The binder, a 118-residue nanobody, covered a mostly helical surface of a DUF6966 domain-containing protein from Actinomyces. Two arginines and a tryptophan lay on this face, among aliphatic, small polar and acidic side chains.

Target sequence: MKYQMTRSLAGVVKDIADLLRDSGIEGESNRFDRLHVWAGSAETASERREVAITVLGLFRGMGSFNDLVIMKDGAVDQAASTRLDALRRQLFESAKQDI

Starting nanobody sequence: EVQLVESGGGLVQAGGSLRLSCAASGFTFSSSFFGWYRQAPGKQRVVVASIFPLGATYYPDSVKGRFTISRDNAKNTVYLQMNSLKPEDTAVYYCAKMNLASPADNHWGQGTQVTVSS

This is the structural model for those sequences.
Amino acid sequence: MKYQMTRSLAGVVKDIADLLRDSGIEGESNRFDRLHVWAGSAETASERREVAITVLGLFRGMGSFNDLVIMKDGAVDQAASTRLDALRRQLFESAKQDI
Amino acid sequence: EVQLVESGGGLVQAGGSLRLSCAASGFTFSSSFFGWYRQAPGKQRVVVASIFPLGATYYPDSVKGRFTISRDNAKNTVYLQMNSLKPEDTAVYYCAKMNLASPADNHWGQGTQVTVSS
């Protein structure tokens, strides 16, 4: 199917916060909790655009959120990291739709 | 230049209250994100309150219900009201202009000491 509705930015941010919390990455989870609060407070297209621009900033720079890999017991947690990759793609598409 | 100057710290007995102030200059205040962080000796700096341009707030569970962040756009000032203080709240408290996309780009004040005696 070619037609697909993009998920809301606030919903994707919440899922990322939950995944990071469940994976024990509390600093990053806290940052996404704060982004979720902000995204949920945006009522106009202009306000949503500001959140989206900030979220797109997460994908820039070395050592950014884009480089995060979820580890478990000293090795890559494949299931969690695969889910994070999917959520990153959804986050990027949701943010782009709001600008 | 971004400047953040905290004030209002001090010594207080457990159960007491303090109000911290953060005077901001050198940037557009009304569109900015602010937070209060604290750093206890030997520990990492952690967020205790955040406030967004439209007034939404965030608190970790450790201070929720006891701490209130607020902003006054006319005075370019951020506040932290701290009630029901506990010895565990003893720390240097920092005001920050936050960059949620890139925390390394946060701007910090010099901090104000809060000491809560039992």

All structures and binding outcomes here were computational predictions, and none was measured. Residues were numbered sequentially along each chain, rather than by an antibody scheme. Each candidate made one change to the current lead, which at first was the starting nanobody.

## Candidate 1: position 58

In CDR2, the change of tyrosine 58 to glutamine replaced a ring that hydrogen-bonded to target Asn30 and lay against Asn30, Asp33 and Arg34. Predicted affinity went down. The complex could not be modelled reliably, so the cause remained uncertain, although glutamine offers much less packing surface than tyrosine.

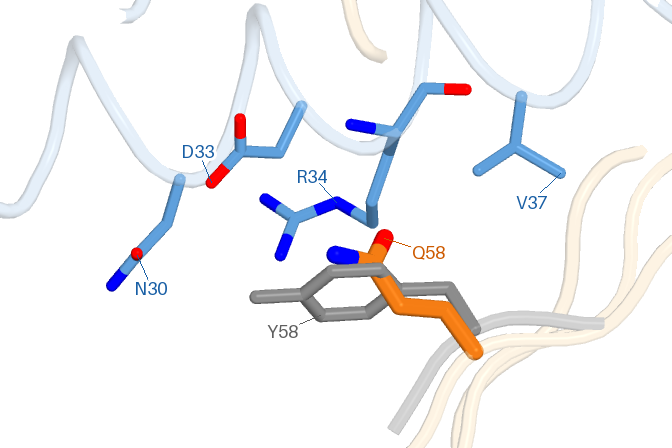
Tyrosine 58 to glutamine near target Asn30, Asp33, Arg34 and Val37, with the old side chain gray, the new one orange and target residues blue. These views use one predicted model apiece and draw its polar contacts as dashes; the description keeps to bonds found in a majority of the models.

## Candidate 2: position 103

The change of proline 103 to tryptophan altered a CDR3 residue that rested on target Arg31. Modelled with the target, this candidate seemed a weaker binder. No dependable arrangement emerged, but the large indole may have been hard to fit beside the arginine.

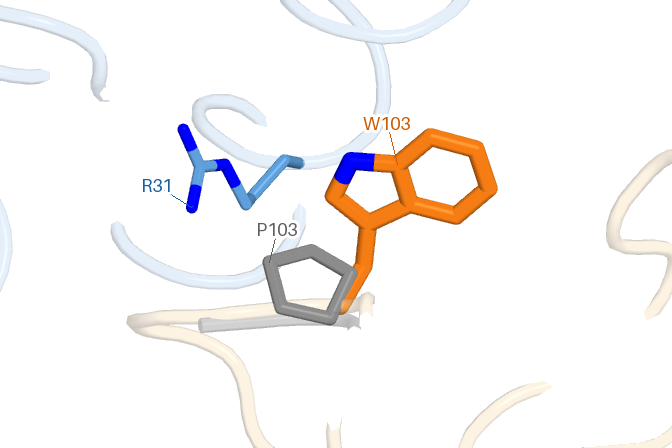
Proline 103 to tryptophan, beside target Arg31.

## Candidate 3: position 101

Also in CDR3, alanine 101 to tyrosine enlarged a residue that touched target Thr54 and Gly57 and hydrogen-bonded through its backbone to Arg31. The candidate likely ranked below the current lead as a binder. Its placement was uncertain, though a ring plausibly needed more room than the methyl group had occupied.

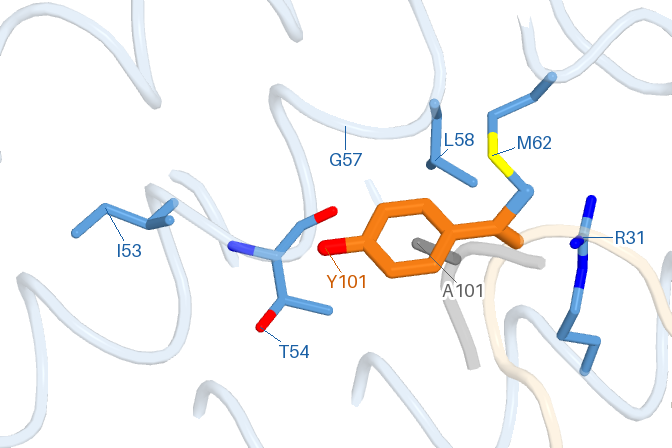
Alanine 101 to tyrosine, among target residues including Arg31, Thr54, Gly57 and Leu58.

## Candidate 4: position 100

The change of leucine 100 to glutamate put a charge on a CDR3 residue that contacted target Arg34 and Leu35 and made a backbone hydrogen bond to Arg31. It was best thought of as neutral for predicted binding, and was not kept.

Glutamate retained the backbone bond, touched target Arg31 and Leu35, and formed a salt bridge with Arg34, against which binder Met98 also settled. However, hydrogen bonds from binder Tyr37 to target Arg34 and from binder Ala101 to target Arg31 disappeared. The gains and losses may have cancelled.

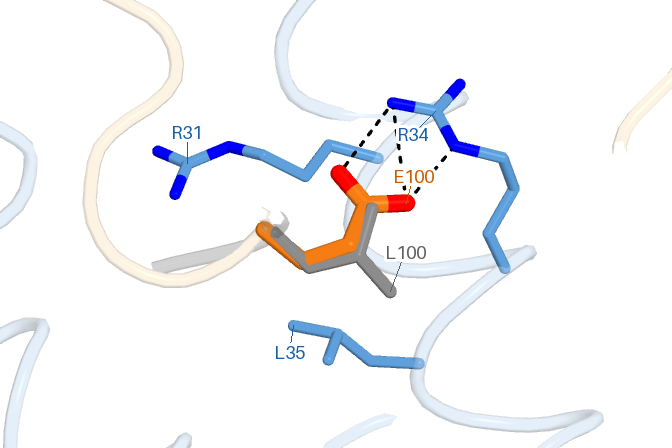
Leucine 100 to glutamate, with target Arg31, Arg34 and Leu35.

## Candidate 5: position 33

In CDR1, phenylalanine 33 to valine shrank a side chain that leaned on target Trp38. In short, predicted binding was far better, and this candidate became the current lead.

Valine still touched Trp38, and binder Pro53 now reached it too. Two aromatic rings can pack well together, but here the phenylalanine had probably been too bulky, holding the neighbouring CDR2 loop away from the tryptophan.

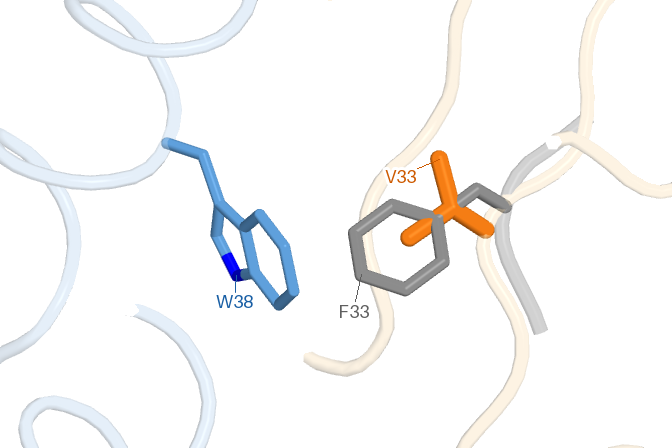
Phenylalanine 33 to valine, next to target Trp38.

## Candidate 6: position 98

The change of methionine 98 to glutamate affected a CDR3 residue that only grazed target Arg34. Predicted affinity went up, and the change joined Val33 in the current lead.

Glutamate formed a salt bridge with Arg34, giving the positive guanidinium group a negative partner. Unlike glutamate at binder position 100, it cost no hydrogen bonds elsewhere, which may explain why the same charge helped here.

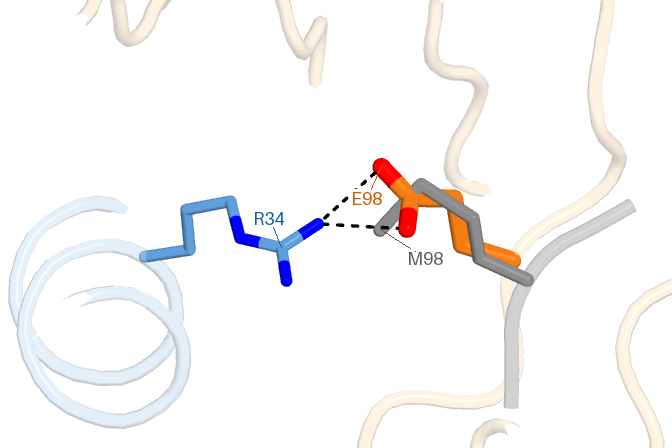
Methionine 98 to glutamate, beside target Arg34.

## Candidate 7: position 101

Alanine 101 to tyrosine was tried again, now alongside Val33 and Glu98. The alanine still sat against target Thr54 and Gly57, with its backbone bonded to Arg31. In the modelled complex, the candidate appeared a far weaker binder.

Tyrosine kept those contacts and added target Leu58, so the contacts alone did not explain the drop. Glycine lets a partner come very close to a helix, and a large ring may have strained that close approach.

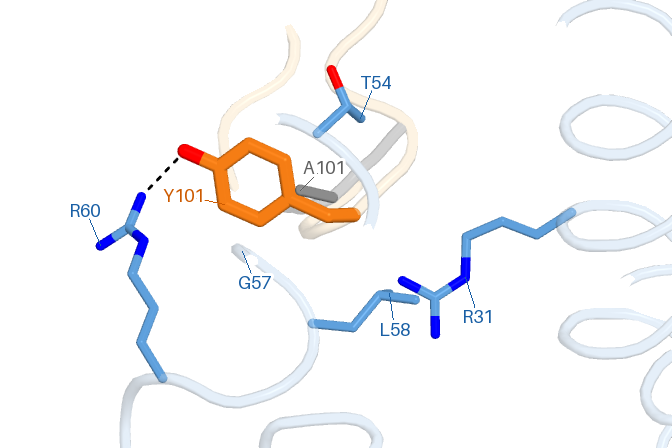
Alanine 101 to tyrosine, with target Arg31, Thr54, Gly57, Leu58 and Arg60.

## Candidate 8: position 54

In CDR2, leucine 54 to asparagine replaced a hydrophobic side chain lying against target Glu47. The candidate likely ranked above the current lead as a binder, and took its place.

Asparagine stayed against Glu47 and hydrogen-bonded to both the backbone and side chain of target Ser41, while binder Leu100 lost touch with target Arg34. A compact residue reaching Ser41 probably suited this polar edge better than a protruding leucine.

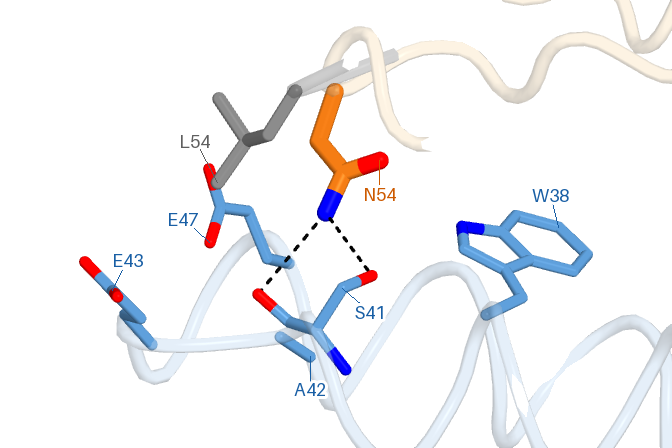
Leucine 54 to asparagine, near target Trp38, Ser41, Ala42, Glu43 and Glu47.

## Candidate 9: position 58

The change of tyrosine 58 to leucine removed the CDR2 ring that now hydrogen-bonded to target Asn30 and rested on Arg34. It amounted to a downgrade in predicted binding.

Leucine touched target Arg34 and Val37 but could not bond to Asn30. Arg34 also regained binder Leu100 while losing framework Val47. Together with the glutamine result, this suggested that the position benefited from having both a ring and a polar tip.

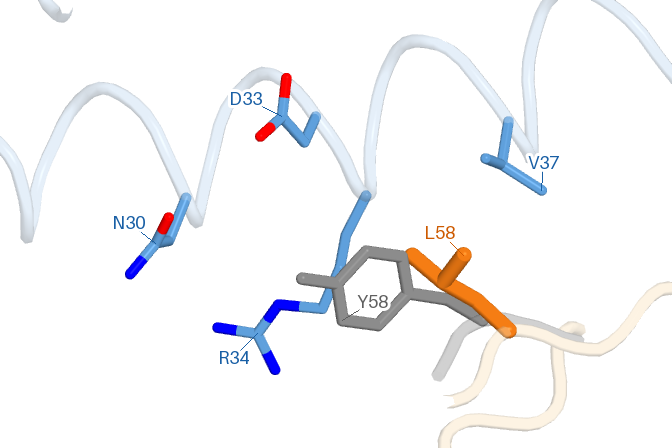
Tyrosine 58 to leucine, with target Asn30, Asp33, Arg34 and Val37.

## Candidate 10: position 103

Proline 103 to leucine exchanged the rigid CDR3 residue against target Arg31 for a more flexible one. Put briefly, binding was predicted not to change, and proline stayed.

Leucine preserved that contact, and binder Leu100 again reached target Arg34. Proline's ring thus seemed dispensable, making size the likelier problem with the earlier tryptophan.

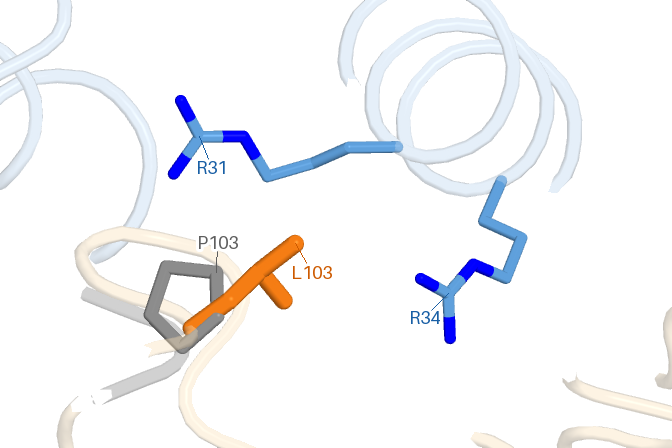
Proline 103 to leucine, near target Arg31 and Arg34.

## Candidate 11: position 50

In CDR2, serine 50 to tyrosine enlarged a residue that by now hydrogen-bonded to target Arg34. Predicted affinity fell.

Tyrosine bonded to Arg34 and lay against it, and binder Leu100 gained contact with target Trp38. But Arg34 lost its hydrogen bond with binder Tyr37 and its contact with Val47, and binder Tyr58 lost its bond to target Asn30. The extra bulk apparently disturbed the arrangement around the arginine.

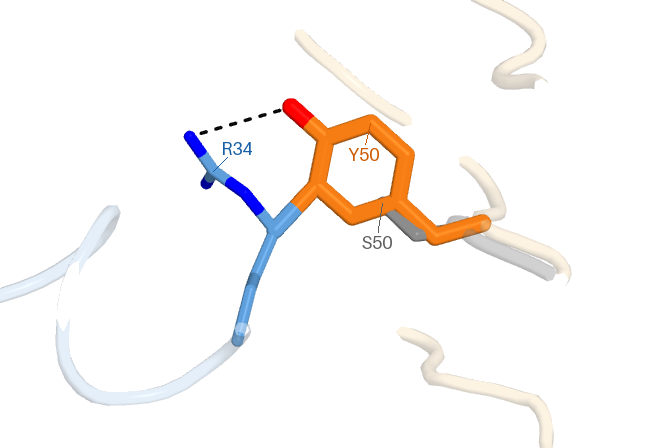
Serine 50 to tyrosine, beside target Arg34.

## Candidate 12: position 101

The change of alanine 101 to leucine put a branched side chain where CDR3 met target Thr54 and Gly57 and bonded through its backbone to Arg31. Modelled on the target, this candidate looked a far weaker binder.

Leucine kept these contacts and reached target Leu58. Binder Leu100 gained target Trp38, while binder Val47 lost target Arg34. With both aliphatic and aromatic replacements faring badly, limited space was the simplest inference.

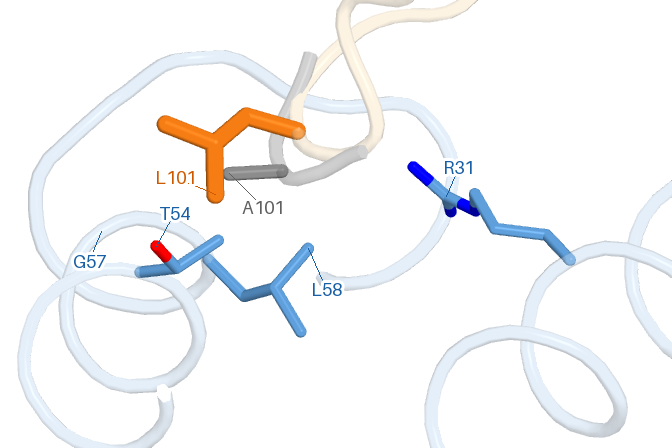
Alanine 101 to leucine, with target Arg31, Thr54, Gly57 and Leu58.

## Candidate 13: position 33

Valine 33 to glycine removed the CDR1 side chain touching target Trp38. The candidate likely ranked alongside the current lead as a binder, and valine was retained.

Glycine made no consistent target contact, but binder Pro53 gained target Glu50 and binder Leu100 regained target Arg34. This suggested that valine's earlier benefit came mainly from removing phenylalanine's bulk.

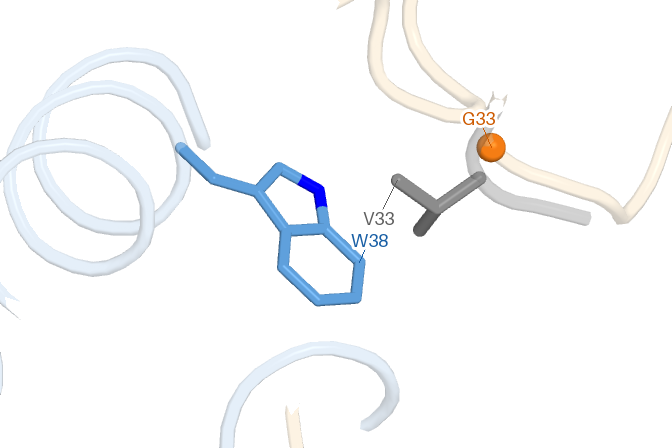
Valine 33 to glycine, next to target Trp38.

## Candidate 14: position 54

The change of asparagine 54 to proline replaced the CDR2 amide that bonded to target Ser41 and touched Glu47. It could be regarded as neutral for predicted binding, and asparagine stayed.

Proline gave up the hydrogen bonds but nestled against target Trp38, Ser41 and Glu47, and binder Leu100 returned to target Arg34. Close packing by a compact residue could apparently stand in for the polar bonds.

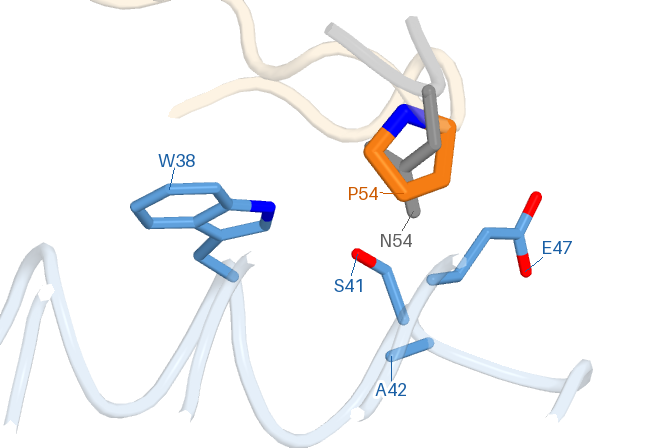
Asparagine 54 to proline, among target Trp38, Ser41, Ala42 and Glu47.

## Candidate 15: position 52

In CDR2, phenylalanine 52 to glutamine replaced a ring spanning target Arg34, Val37 and Trp38. The upshot was worse predicted binding.

Of these, glutamine reached only Trp38, and binder Asn54 slipped off target Glu47. Binder Ser50 gained packing with target Arg34, as did binder Tyr58 with target Asn30 and Asp33, but this seemingly could not replace the ring's broad hydrophobic cover.

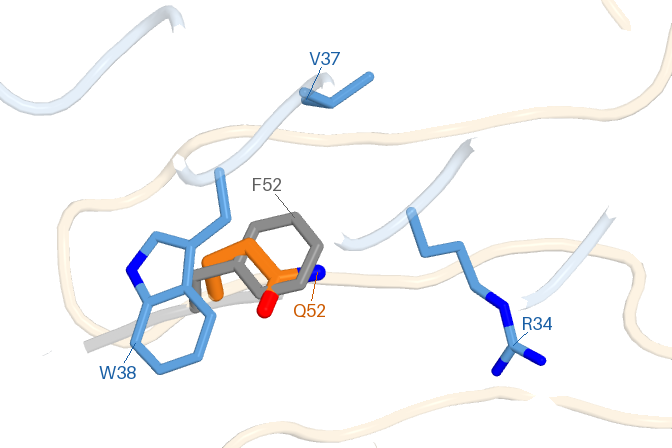
Phenylalanine 52 to glutamine, with target Arg34, Val37 and Trp38.

## Candidate 16: position 102

Serine 102 to threonine added a methyl group to a CDR3 residue that only brushed target Arg31. Predicted affinity stayed flat, and the change was not kept. Threonine made just glancing contact with target Arg31 and Gly57, probably too little to matter.

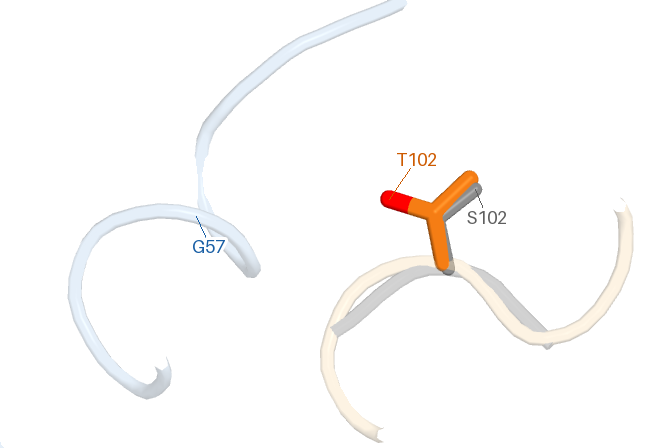
Serine 102 to threonine, near target Gly57.

## Candidate 17: position 50

The change of serine 50 to lysine replaced the small CDR2 residue hydrogen-bonded to target Arg34. When modelled, the candidate seemed a far weaker binder.

No trustworthy binding geometry was obtained. Like tyrosine, lysine may have crowded the site, and its positive charge may also have repelled the arginine.

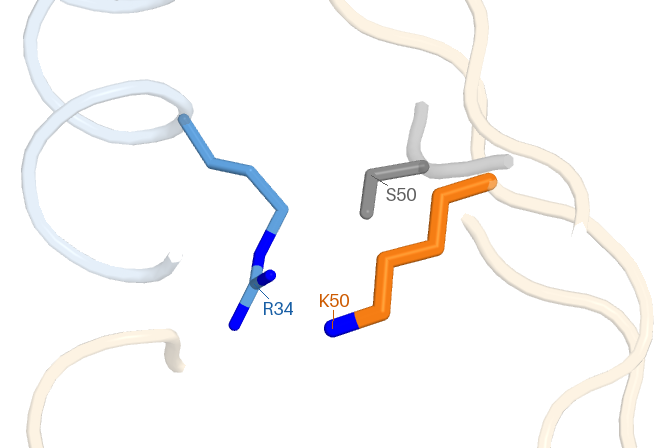
Serine 50 to lysine, beside target Arg34.

## Candidate 18: position 56

In CDR2, alanine 56 to glutamine lengthened a residue that scarcely reached target Ser41. This counted as a neutral change for predicted binding, and alanine stayed. Glutamine lay against target Val37 and Ser41, but the cost of ordering a flexible side chain may have offset the added contact.

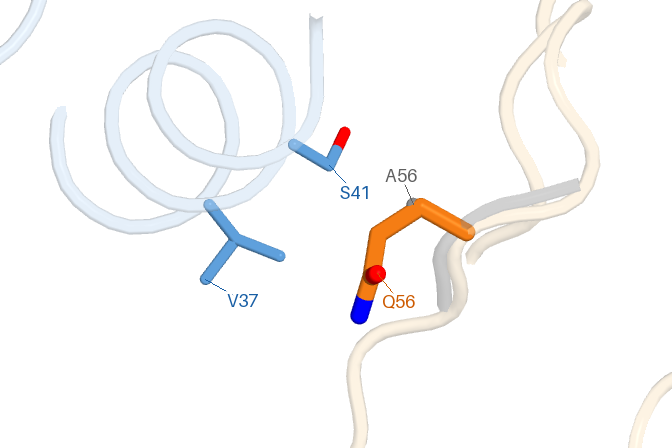
Alanine 56 to glutamine, with target Val37 and Ser41.

## The resulting design

The best design overall was candidate 8, which combined phenylalanine 33 to valine, methionine 98 to glutamate and leucine 54 to asparagine. It was predicted to bind far better than the starting nanobody, and its interface was modelled with confidence.

Final sequence: EVQLVESGGGLVQAGGSLRLSCAASGFTFSSSVFGWYRQAPGKQRVVVASIFPNGATYYPDSVKGRFTISRDNAKNTVYLQMNSLKPEDTAVYYCAKENLASPADNHWGQGTQVTVSS

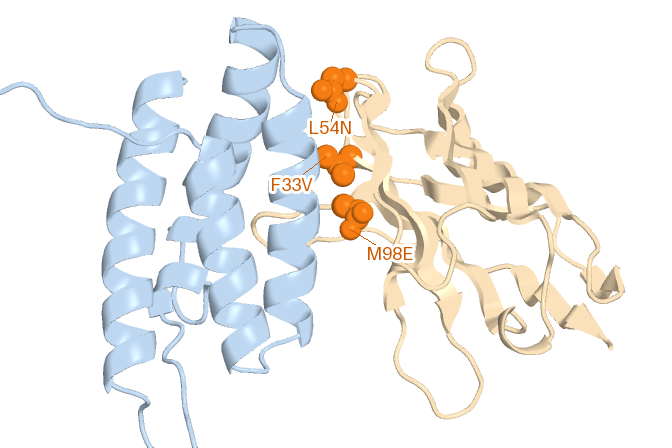
The whole final complex, with the target pale blue, the binder pale orange and side chains that differ from the start as orange spheres.

The predictions favored a binder that surrounded target Arg34, with an acidic Glu98, a small polar Ser50, and support from framework Tyr37 and Val47. Aromatic rings were preferred at binder positions 52 and 58, where phenylalanine covered target Arg34, Val37 and Trp38 and tyrosine bonded to target Asn30. A small residue at position 33 left binder Pro53 against target Trp38, and a compact asparagine or proline at 54 suited the area around target Ser41. In CDR3, the backbones of Leu100 and Ala101 held target Arg31, with alanine fitting closely against target Thr54 and Gly57.

Binder positions 56, 100 and 102 tolerated the changes tried, and 103 accepted leucine. The predictions argued against bulk at 33, 50 and 101, tryptophan at 103, lysine at 50 beside the target's arginine, and the loss of either ring at 52 or 58.